A binder for this site on the MmcQ/YjbR family DNA-binding protein from Lactiplantibacillus faces a mixed chemical problem. Much of the surface is made of loops, where greasy aromatic rings sit among positive charges and polar groups. Burying a ring is usually favorable, but a polar group stripped of water needs a new partner.

Target sequence: MTTTRLTTDGLIKKIMAQTGGYLAFPFNHVGEQAAIVFATIKQRHNHKILAMVYQKDDQVMVDLKLTPAHSESIRTLKGVAPGAHFNQRYWTTITINATAISDQKLTAMIAESAKLTSR

Starting minibinder, 71 residues: MSKKDRKKLLKFLAEIIRFLQEILRKHGKYLSKGQKKFLKSIIKILKKFISKNVTDEEDDDYDEVFFDYDD

Predicted starting complex, target first:
């Protein structure tokens, strides 16, 4: 059971440390006022997005890619929803500090996203 | 349809989505609520077509087209 609240920065650092990915902001344009800053973690070798971290309504959010079957099955858990910004067939959005997802499950989901985006 | 023709079709549809998104972003203030709703409905239909027809290996080629600031 996880009881530690994650900040946006803490979650970004966790994902980067686990996956070796790099931070980029392809959806936030210089000179434009954006309501939400979308931090993407990308694979170094193919530049695919493996995760996206952001804050919405004071909640830390993460979008992760899963297999279609896993994405479908997990949506019934508290704090888990179909991907808000990417193809919902694959992507899941998690409200990190209000989810039933354990730290161990989150670590596994990050690994799954990294594996799916390494191709 | 050949695998090559399917990929060409999906890329073409993605370019249409990009164009419609640009119209909404740059010229939305000149559009009525109904016109915006119509353009958004076209985008949704095209995204659904792409989602149904992409393979697992090529889905993330379309991440930028699927990206939506409004969740």
């Amino acid at each position: 059971m996880t009881t530690t609240r994650l900040t946006t920065d803490g979650l970004i650092k966790k994902i980067m440390a686990q996956t070796g990915g790099y931070l980029a902001f392809p959806f936030n344009h210089v000179g434009e006022q954006a309501a939400i800053v979308f931090a993407t973690i990308k694979q170094r070798h193919n530049h695919k997005i493996l995760a996206m971290v952001y804050q919405k309504d004071d909640q830390v959010m993460v979008d992760l890619k899963l297999t279609p079957a896993h994405s479908e099955s997990i949506r019934t858990l508290k704090g888990v929803a179909p991907g808000a910004h990417f193809n919902q067939r694959y992507w899941t959005t998690i409200t990190i500090n209000a989810t039933a997802i354990s730290d161990q499950k989150l670590t596994a989901m990050i690994a799954e996203s990294a594996k799916l985006t390494s191709r | 349809m050949s695998k090559k023709d399917r990929k060409k079709l999906l890329k073409f549809l993605a370019e249409i989505i990009r164009f419609l998104q640009e119209i909404l972003r740059k010229h939305g203030k000149y559009l009525s609520k109904g016109q915006k709703k119509f353009l958004k409905s076209i985008i949704k239909i095209l995204k659904k077509f792409i989602s149904k027809n992409v393979t697992d290996e090529e889905d993330d080629d379309y991440d930028e087209v699927f990206f939506d600031y409004d969740d």

All structures and binding effects here are computed predictions, and experiments might show something different. Each mutant is made from and compared with the best design so far, called the template.

## Mutant 1: D71N

Q: What does D71N do at the binder's last residue?

A: It is predicted to be harmless, and the template stays. D71 forms a salt bridge with target K56. Asparagine gives that up but makes hydrogen bonds involving the backbone with target K56 and A84, which may compensate.

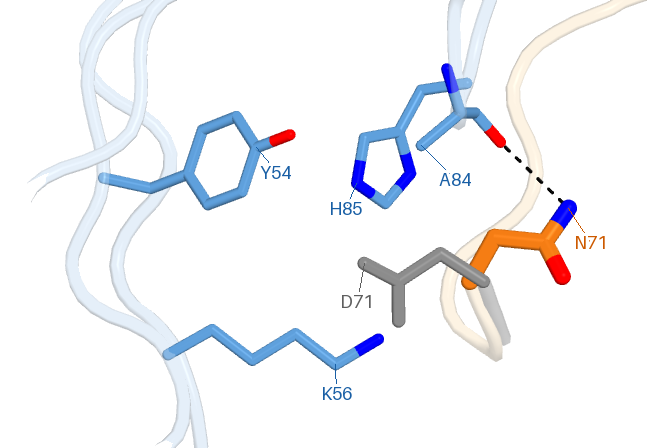
D71N near target K56, A84 and H85, with the old side chain gray, the new one orange and target residues blue. Dashes in these pictures mark polar contacts in a single prediction; some don't hold up in repeat predictions, and the text doesn't count them.

## Mutant 2: E64P+F67D

Q: How does E64P+F67D fare, in binder helix 3 and the tail beyond it?

A: It scores far below the template. E64 rests against target F27, while F67 nestles among target F27, F38, M52, H85 and F86. The mutant cannot be placed reliably. A charge in that greasy pocket and a proline in a helix are both plausible causes.

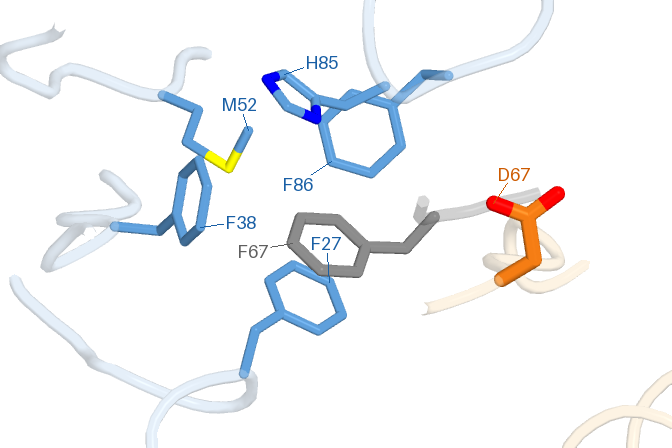
F67D laid onto the earlier design's pose, with target F27, F38, M52, H85 and F86.

## Mutant 3: F66Q+F67K

Q: What happens with F66Q+F67K, where helix 3 meets the tail?

A: This is a far poorer predicted binder. It removes the F66 ring from target F86 and N87 and the F67 ring from its pocket, and no dependable pose emerges. Lost hydrophobic packing is a likely reason, though the blame cannot be divided.

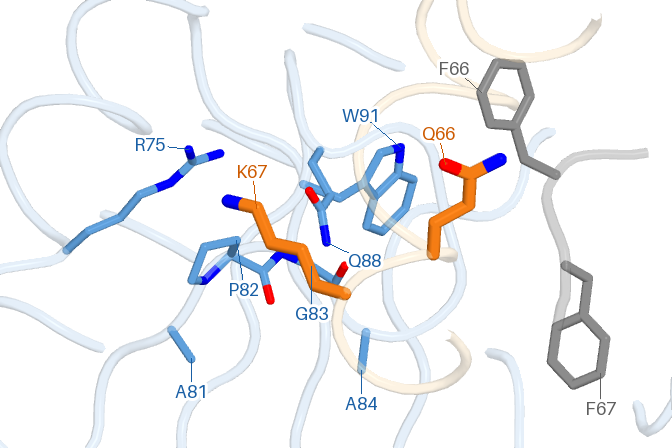
F66Q+F67K laid onto the earlier design's pose, with target residues including A84, Q88 and W91.

## Mutant 4: D59P+F67L

Q: What about D59P+F67L, with proline in helix 3 and leucine in the tail?

A: The pair is predicted to impair binding. D59 makes a salt bridge to target K65 and a hydrogen bond to target N87, which a proline side chain cannot do. Leucine is greasy but smaller than phenylalanine. Where either new residue sits is uncertain.

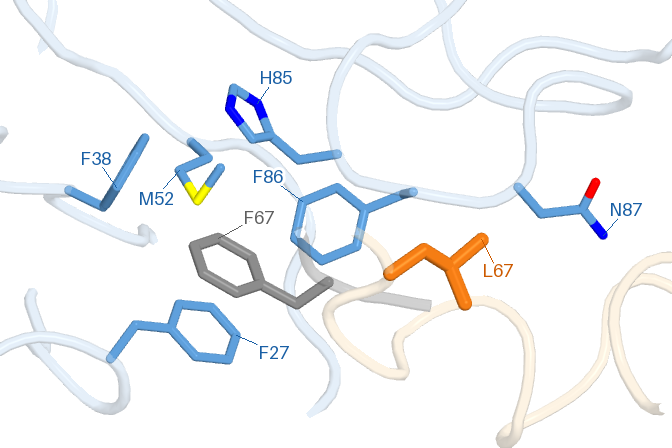
F67L with target F27, F38, M52, H85, F86 and N87.

## Mutant 5: D59E+F67L

Q: How does the same leucine do beside a longer acid, in D59E+F67L?

A: It scores below the template. E59 keeps the salt bridge to target K65 but loses the bond to target N87. L67 stays in the pocket without reaching target F38. Either loss could matter, despite new contacts from binder D63 to target K65 and W91.

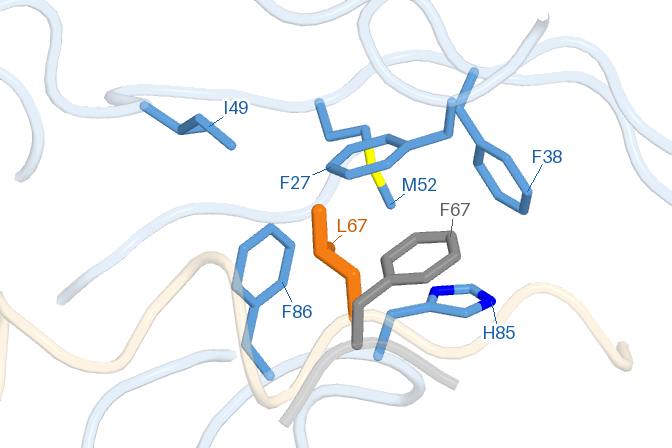
F67L with target F27, F38, I49, M52, H85 and F86.

## Mutant 6: F66W+Y69F

Q: What comes of exchanging rings in helix 3 and the tail, with F66W+Y69F?

A: It scores level with the template and is not kept. W66 covers target F86 and N87 as F66 does. F69 loses tyrosine's hydrogen bond to the backbone of target F27 but lies against target F27 and H29. Retained aromatic packing may explain the tolerance.

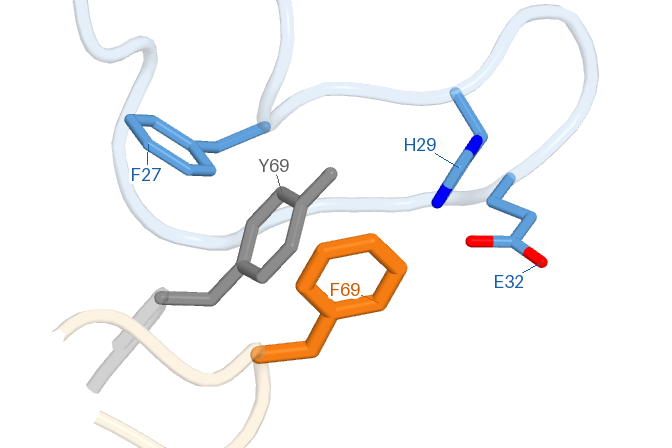
Y69F with target F27, H29 and E32, the old binder laid onto the new pose.

## Mutant 7: Y69F

Q: And Y69F on its own?

A: It is predicted to be harmless, leaving the template unchanged. The ring moves from target F27 to target F38 and the hydrogen bond disappears, so the hydroxyl appears dispensable.

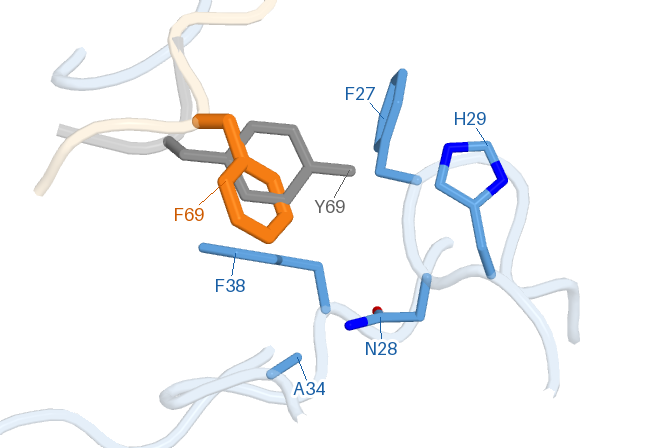
Y69F with target F27, N28, H29, A34 and F38.

## Mutant 8: E64D

Q: What does E64D, a shorter acid in helix 3, do?

A: It is predicted to improve binding, and this mutant becomes the template. E64 leans on target F27, whereas D64 only grazes it. Drawing a charge back from a greasy ring may help, but no new contact accounts for the gain.

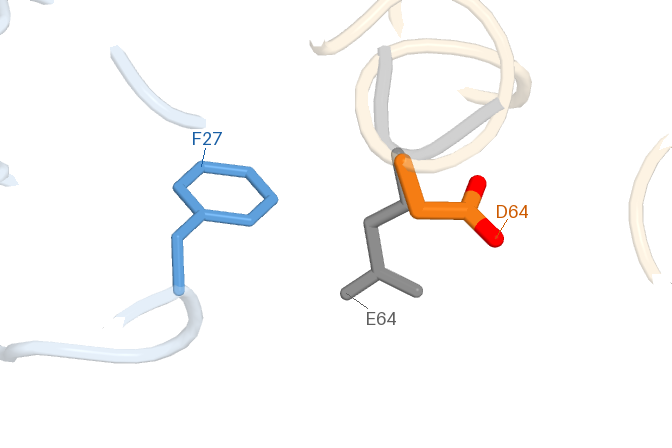
E64D beside target F27.

## Mutant 9: S51N+K52Q

Q: How does S51N+K52Q fare in helix 2?

A: It is a poorer predicted binder. N51 keeps serine's hydrogen bond to target N87 but loses its backbone bond to target R89, and Q52 loses lysine's faint contact with that arginine. Binder D59 also lets go of target N87, suggesting a wider disturbance.

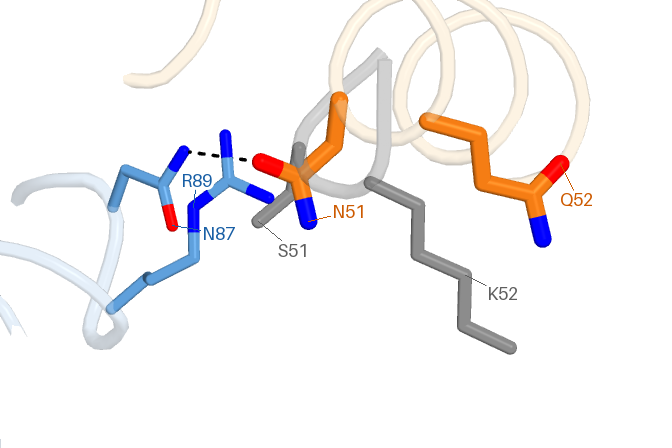
S51N+K52Q with target N87 and R89.

## Mutant 10: S51N

Q: What does S51N do alone?

A: It is predicted to be harmful, although N51 preserves the bonds to target N87 and R89. The cost may lie elsewhere: binder D56 loses a backbone bond to target Y90, binder E57 a salt bridge to target R119, and binder D59 its packing against target N87.

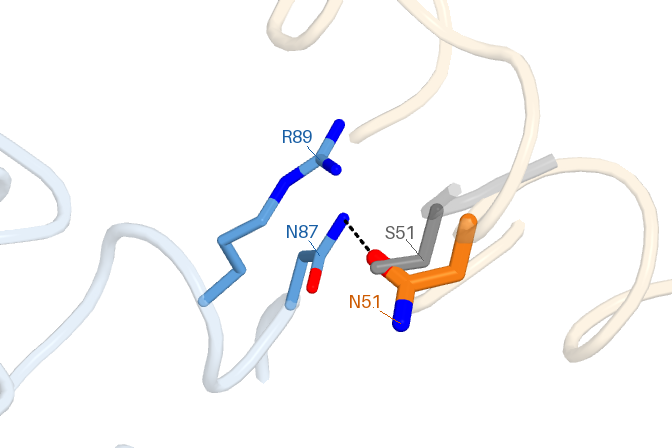
S51N with target N87 and R89.

## Mutant 11: F66E

Q: What if F66E puts an acid at the end of helix 3?

A: The mutant scores below the template. Phenylalanine lies against target F86 and N87, which glutamate hardly reaches, and binder S51 loses its bonds to target N87 and R89. The ring probably helps seat this part of the binder.

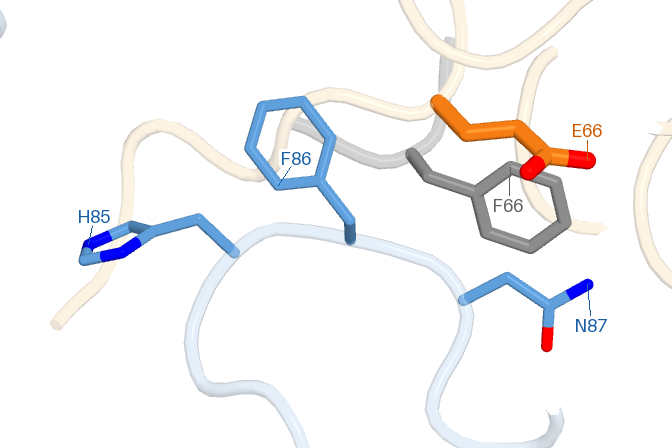
F66E with target H85, F86 and N87.

## Mutant 12: Q35E

Q: Does Q35E, an added charge in helix 2, matter?

A: Predicted binding is about the same, and the template stays. Neither side chain holds a lasting contact with the target, which may be why. The salt bridge from binder E57 to target R119 disappears at no evident cost.

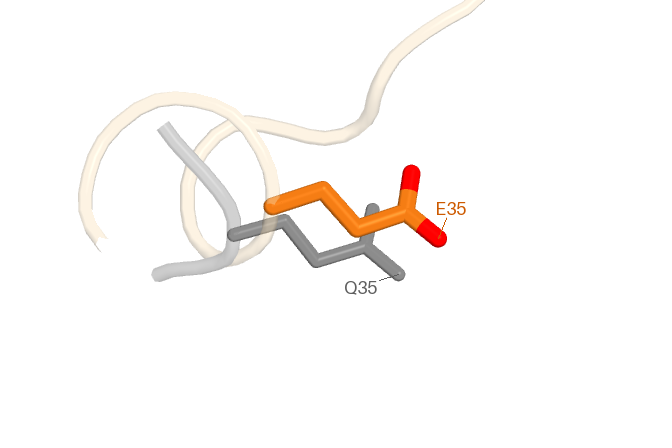
Q35E, with no target residue near enough to draw.

## Mutant 13: D61G+F67A

Q: What follows from trimming side chains in helix 3 and the tail with D61G+F67A?

A: The pair is predicted to be harmless, but is not kept. Position 61 only brushes target K48 either way. A67 touches target F27 and F86 and loses the rest of the pocket. The binder shifts, bringing its R25 against target P26 and N28, so a different pose may offset the missing ring.

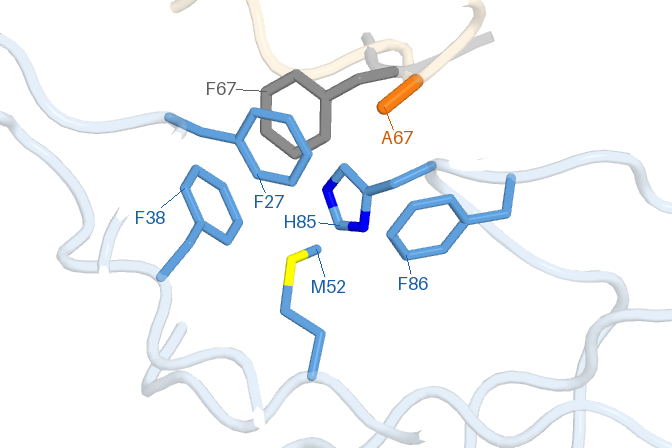
F67A with target F27, F38, M52, H85 and F86.

## Mutant 14: S51N+D63N

Q: How does S51N+D63N do, with new amides in helices 2 and 3?

A: It is a better predicted binder and becomes the template. N51 keeps serine's bonds and adds packing against target N87, while N63 rests on target F86 as aspartate does. Binder K52 and V54 gain backbone bonds to target R89 and Y90, respectively.

S51N alone scores below the same template, so D63N makes the difference in this pairing, perhaps because a neutral amide suits the neighboring ring. D63N by itself is untested.

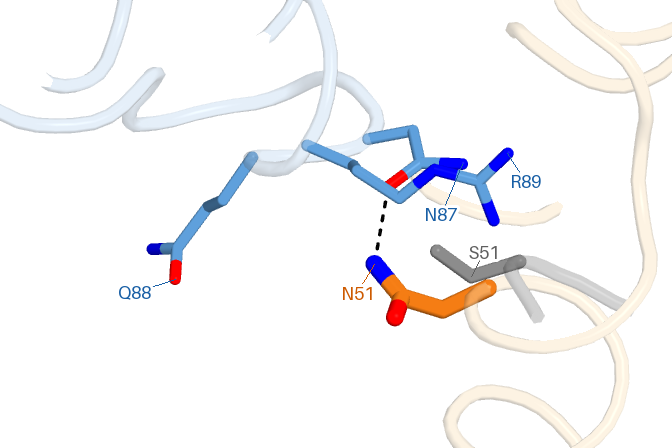
S51N with target N87, Q88 and R89.

## Mutant 15: N63Y+F67I

Q: What does N63Y+F67I do, adding a ring to helix 3 and removing one from the tail?

A: It is predicted to impair binding greatly. In the template, N63 touches target F86 and F67 fills the pocket, but the mutant has no trustworthy pose. Tyrosine may crowd the interface, or branched isoleucine may fit poorly.

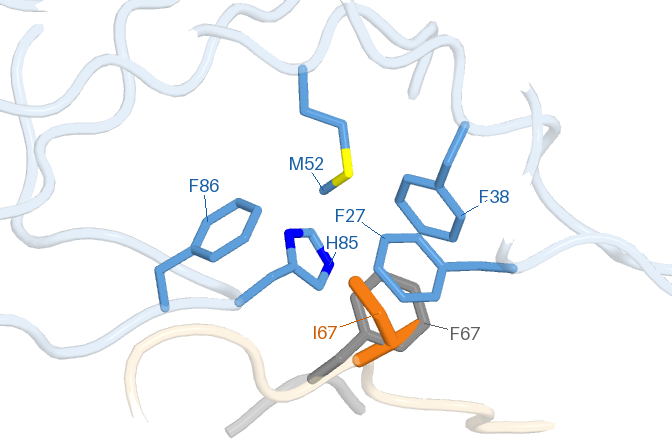
F67I with target F27, F38, M52, H85 and F86.

## Mutant 16: N63F+D71E

Q: What about N63F+D71E, in helix 3 and at the tail's tip?

A: It scores far below the template, where N63 meets target F86 and D71 meets target H85. The new contacts cannot be established. Because position 71 tolerates asparagine in an earlier template, bulk at 63 is the likelier culprit, though this remains an inference.

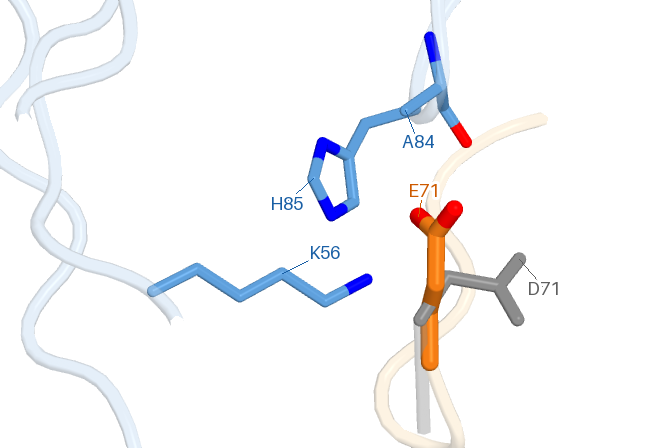
D71E with target K56, A84 and H85.

## Mutant 17: V54Y+E57D

Q: How does V54Y+E57D fare, where the loop after helix 2 leads into helix 3?

A: It is a much poorer predicted binder. V54 makes backbone bonds to target R89 and Y90. Y54 trades these for a hydrogen bond to target N87 and packing against target Y90. The shorter acid at 57 leaves target R119, and binder K52 and D56 lose backbone bonds too, suggesting that the loop is unseated.

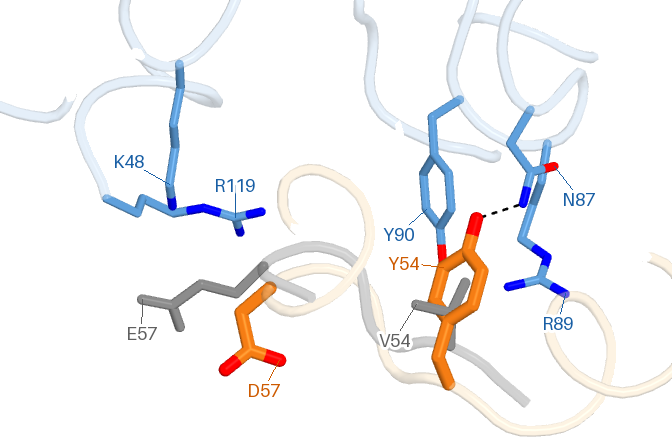
V54Y+E57D with target K48, N87, R89, Y90 and R119.

## Mutant 18: V54F+D59Q

Q: What does V54F+D59Q do in the same stretch?

A: The pair is predicted to be very harmful, and its placement is unclear. Glutamine cannot reproduce D59's salt bridge to target K65, and a ring at 54 may disturb the backbone bonds to target R89 and Y90. Either could be responsible.

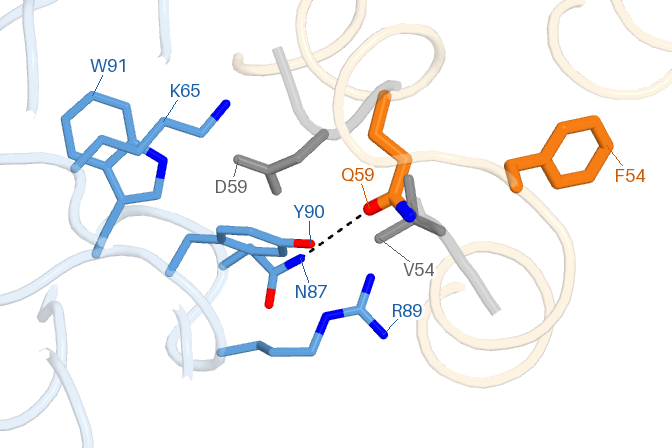
V54F+D59Q with target K65, N87, R89, Y90 and W91.

## Mutant 19: K52Q+D56V

Q: What happens when K52Q+D56V removes charges from helix 2 and the following loop?

A: It scores above the template and replaces it. Q52 keeps the backbone bond to target R89. V56 keeps those to target K65 and Y90 and still lies against that tyrosine, but loses aspartate's salt bridge to target R119. Binder Y69 moves from target F27 to F38. Valine may suit an aromatic neighbor better, though the contacts do not settle which mutation helps.

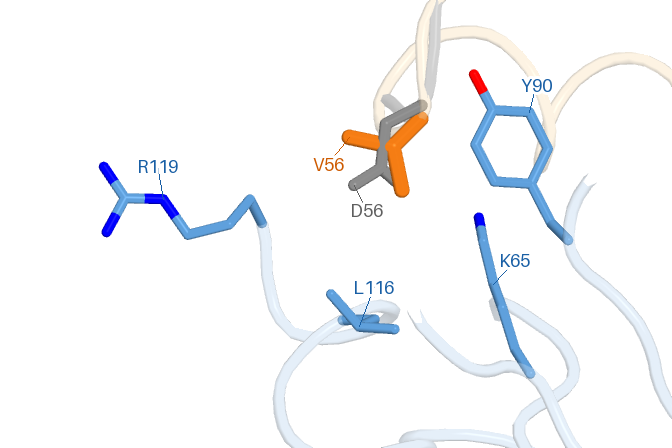
D56V with target K65, Y90, L116 and R119.

## What the predictions favor

The best design carries S51N+K52Q+D56V+D63N+E64D. It is a far better predicted binder than the start, with a confidently modelled interface.

Final sequence: MSKKDRKKLLKFLAEIIRFLQEILRKHGKYLSKGQKKFLKSIIKILKKFINQNVTVEEDDDYNDVFFDYDD

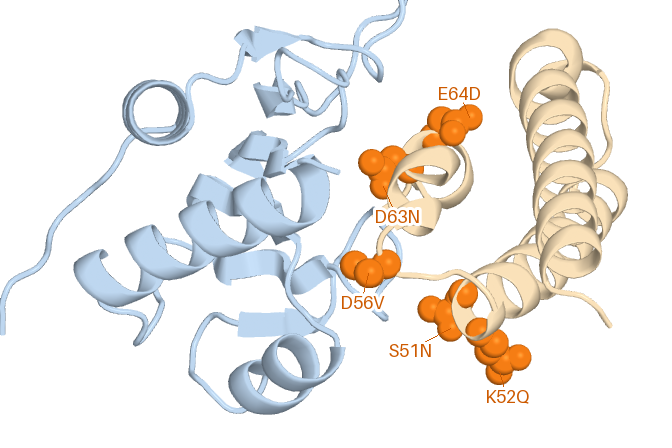
The final complex, with the target pale blue, the binder pale orange and side chains that differ from the start as orange spheres.

The predictions favor aromatic rings at binder positions 66 and 67, the first against target F86 and N87 and the second in the pocket lined by target F27, F38, M52, H85 and F86. Every mutant replacing F67 carries another mutation, and all score lower except the alanine mutant with its shifted pose. Acids fit at binder 59 and 60, where they meet target K65 and, for D60, target K48.

Binder positions 51, 52, 54 and 56 hold target R89, Y90 and K65 through backbone hydrogen bonds. The favored combinations are N51 with N63, and Q52 with V56, alongside a compact valine at 54 and a short aspartate at 64. Binder positions 35, 69 and 71 accept some conservative changes.

The predictions argue against an acid at binder 66 and against S51N without D63N. With less certainty, since the evidence comes from paired mutations, they also disfavor charge at 67, rings at 54 or 63, replacing D59, and proline in helix 3.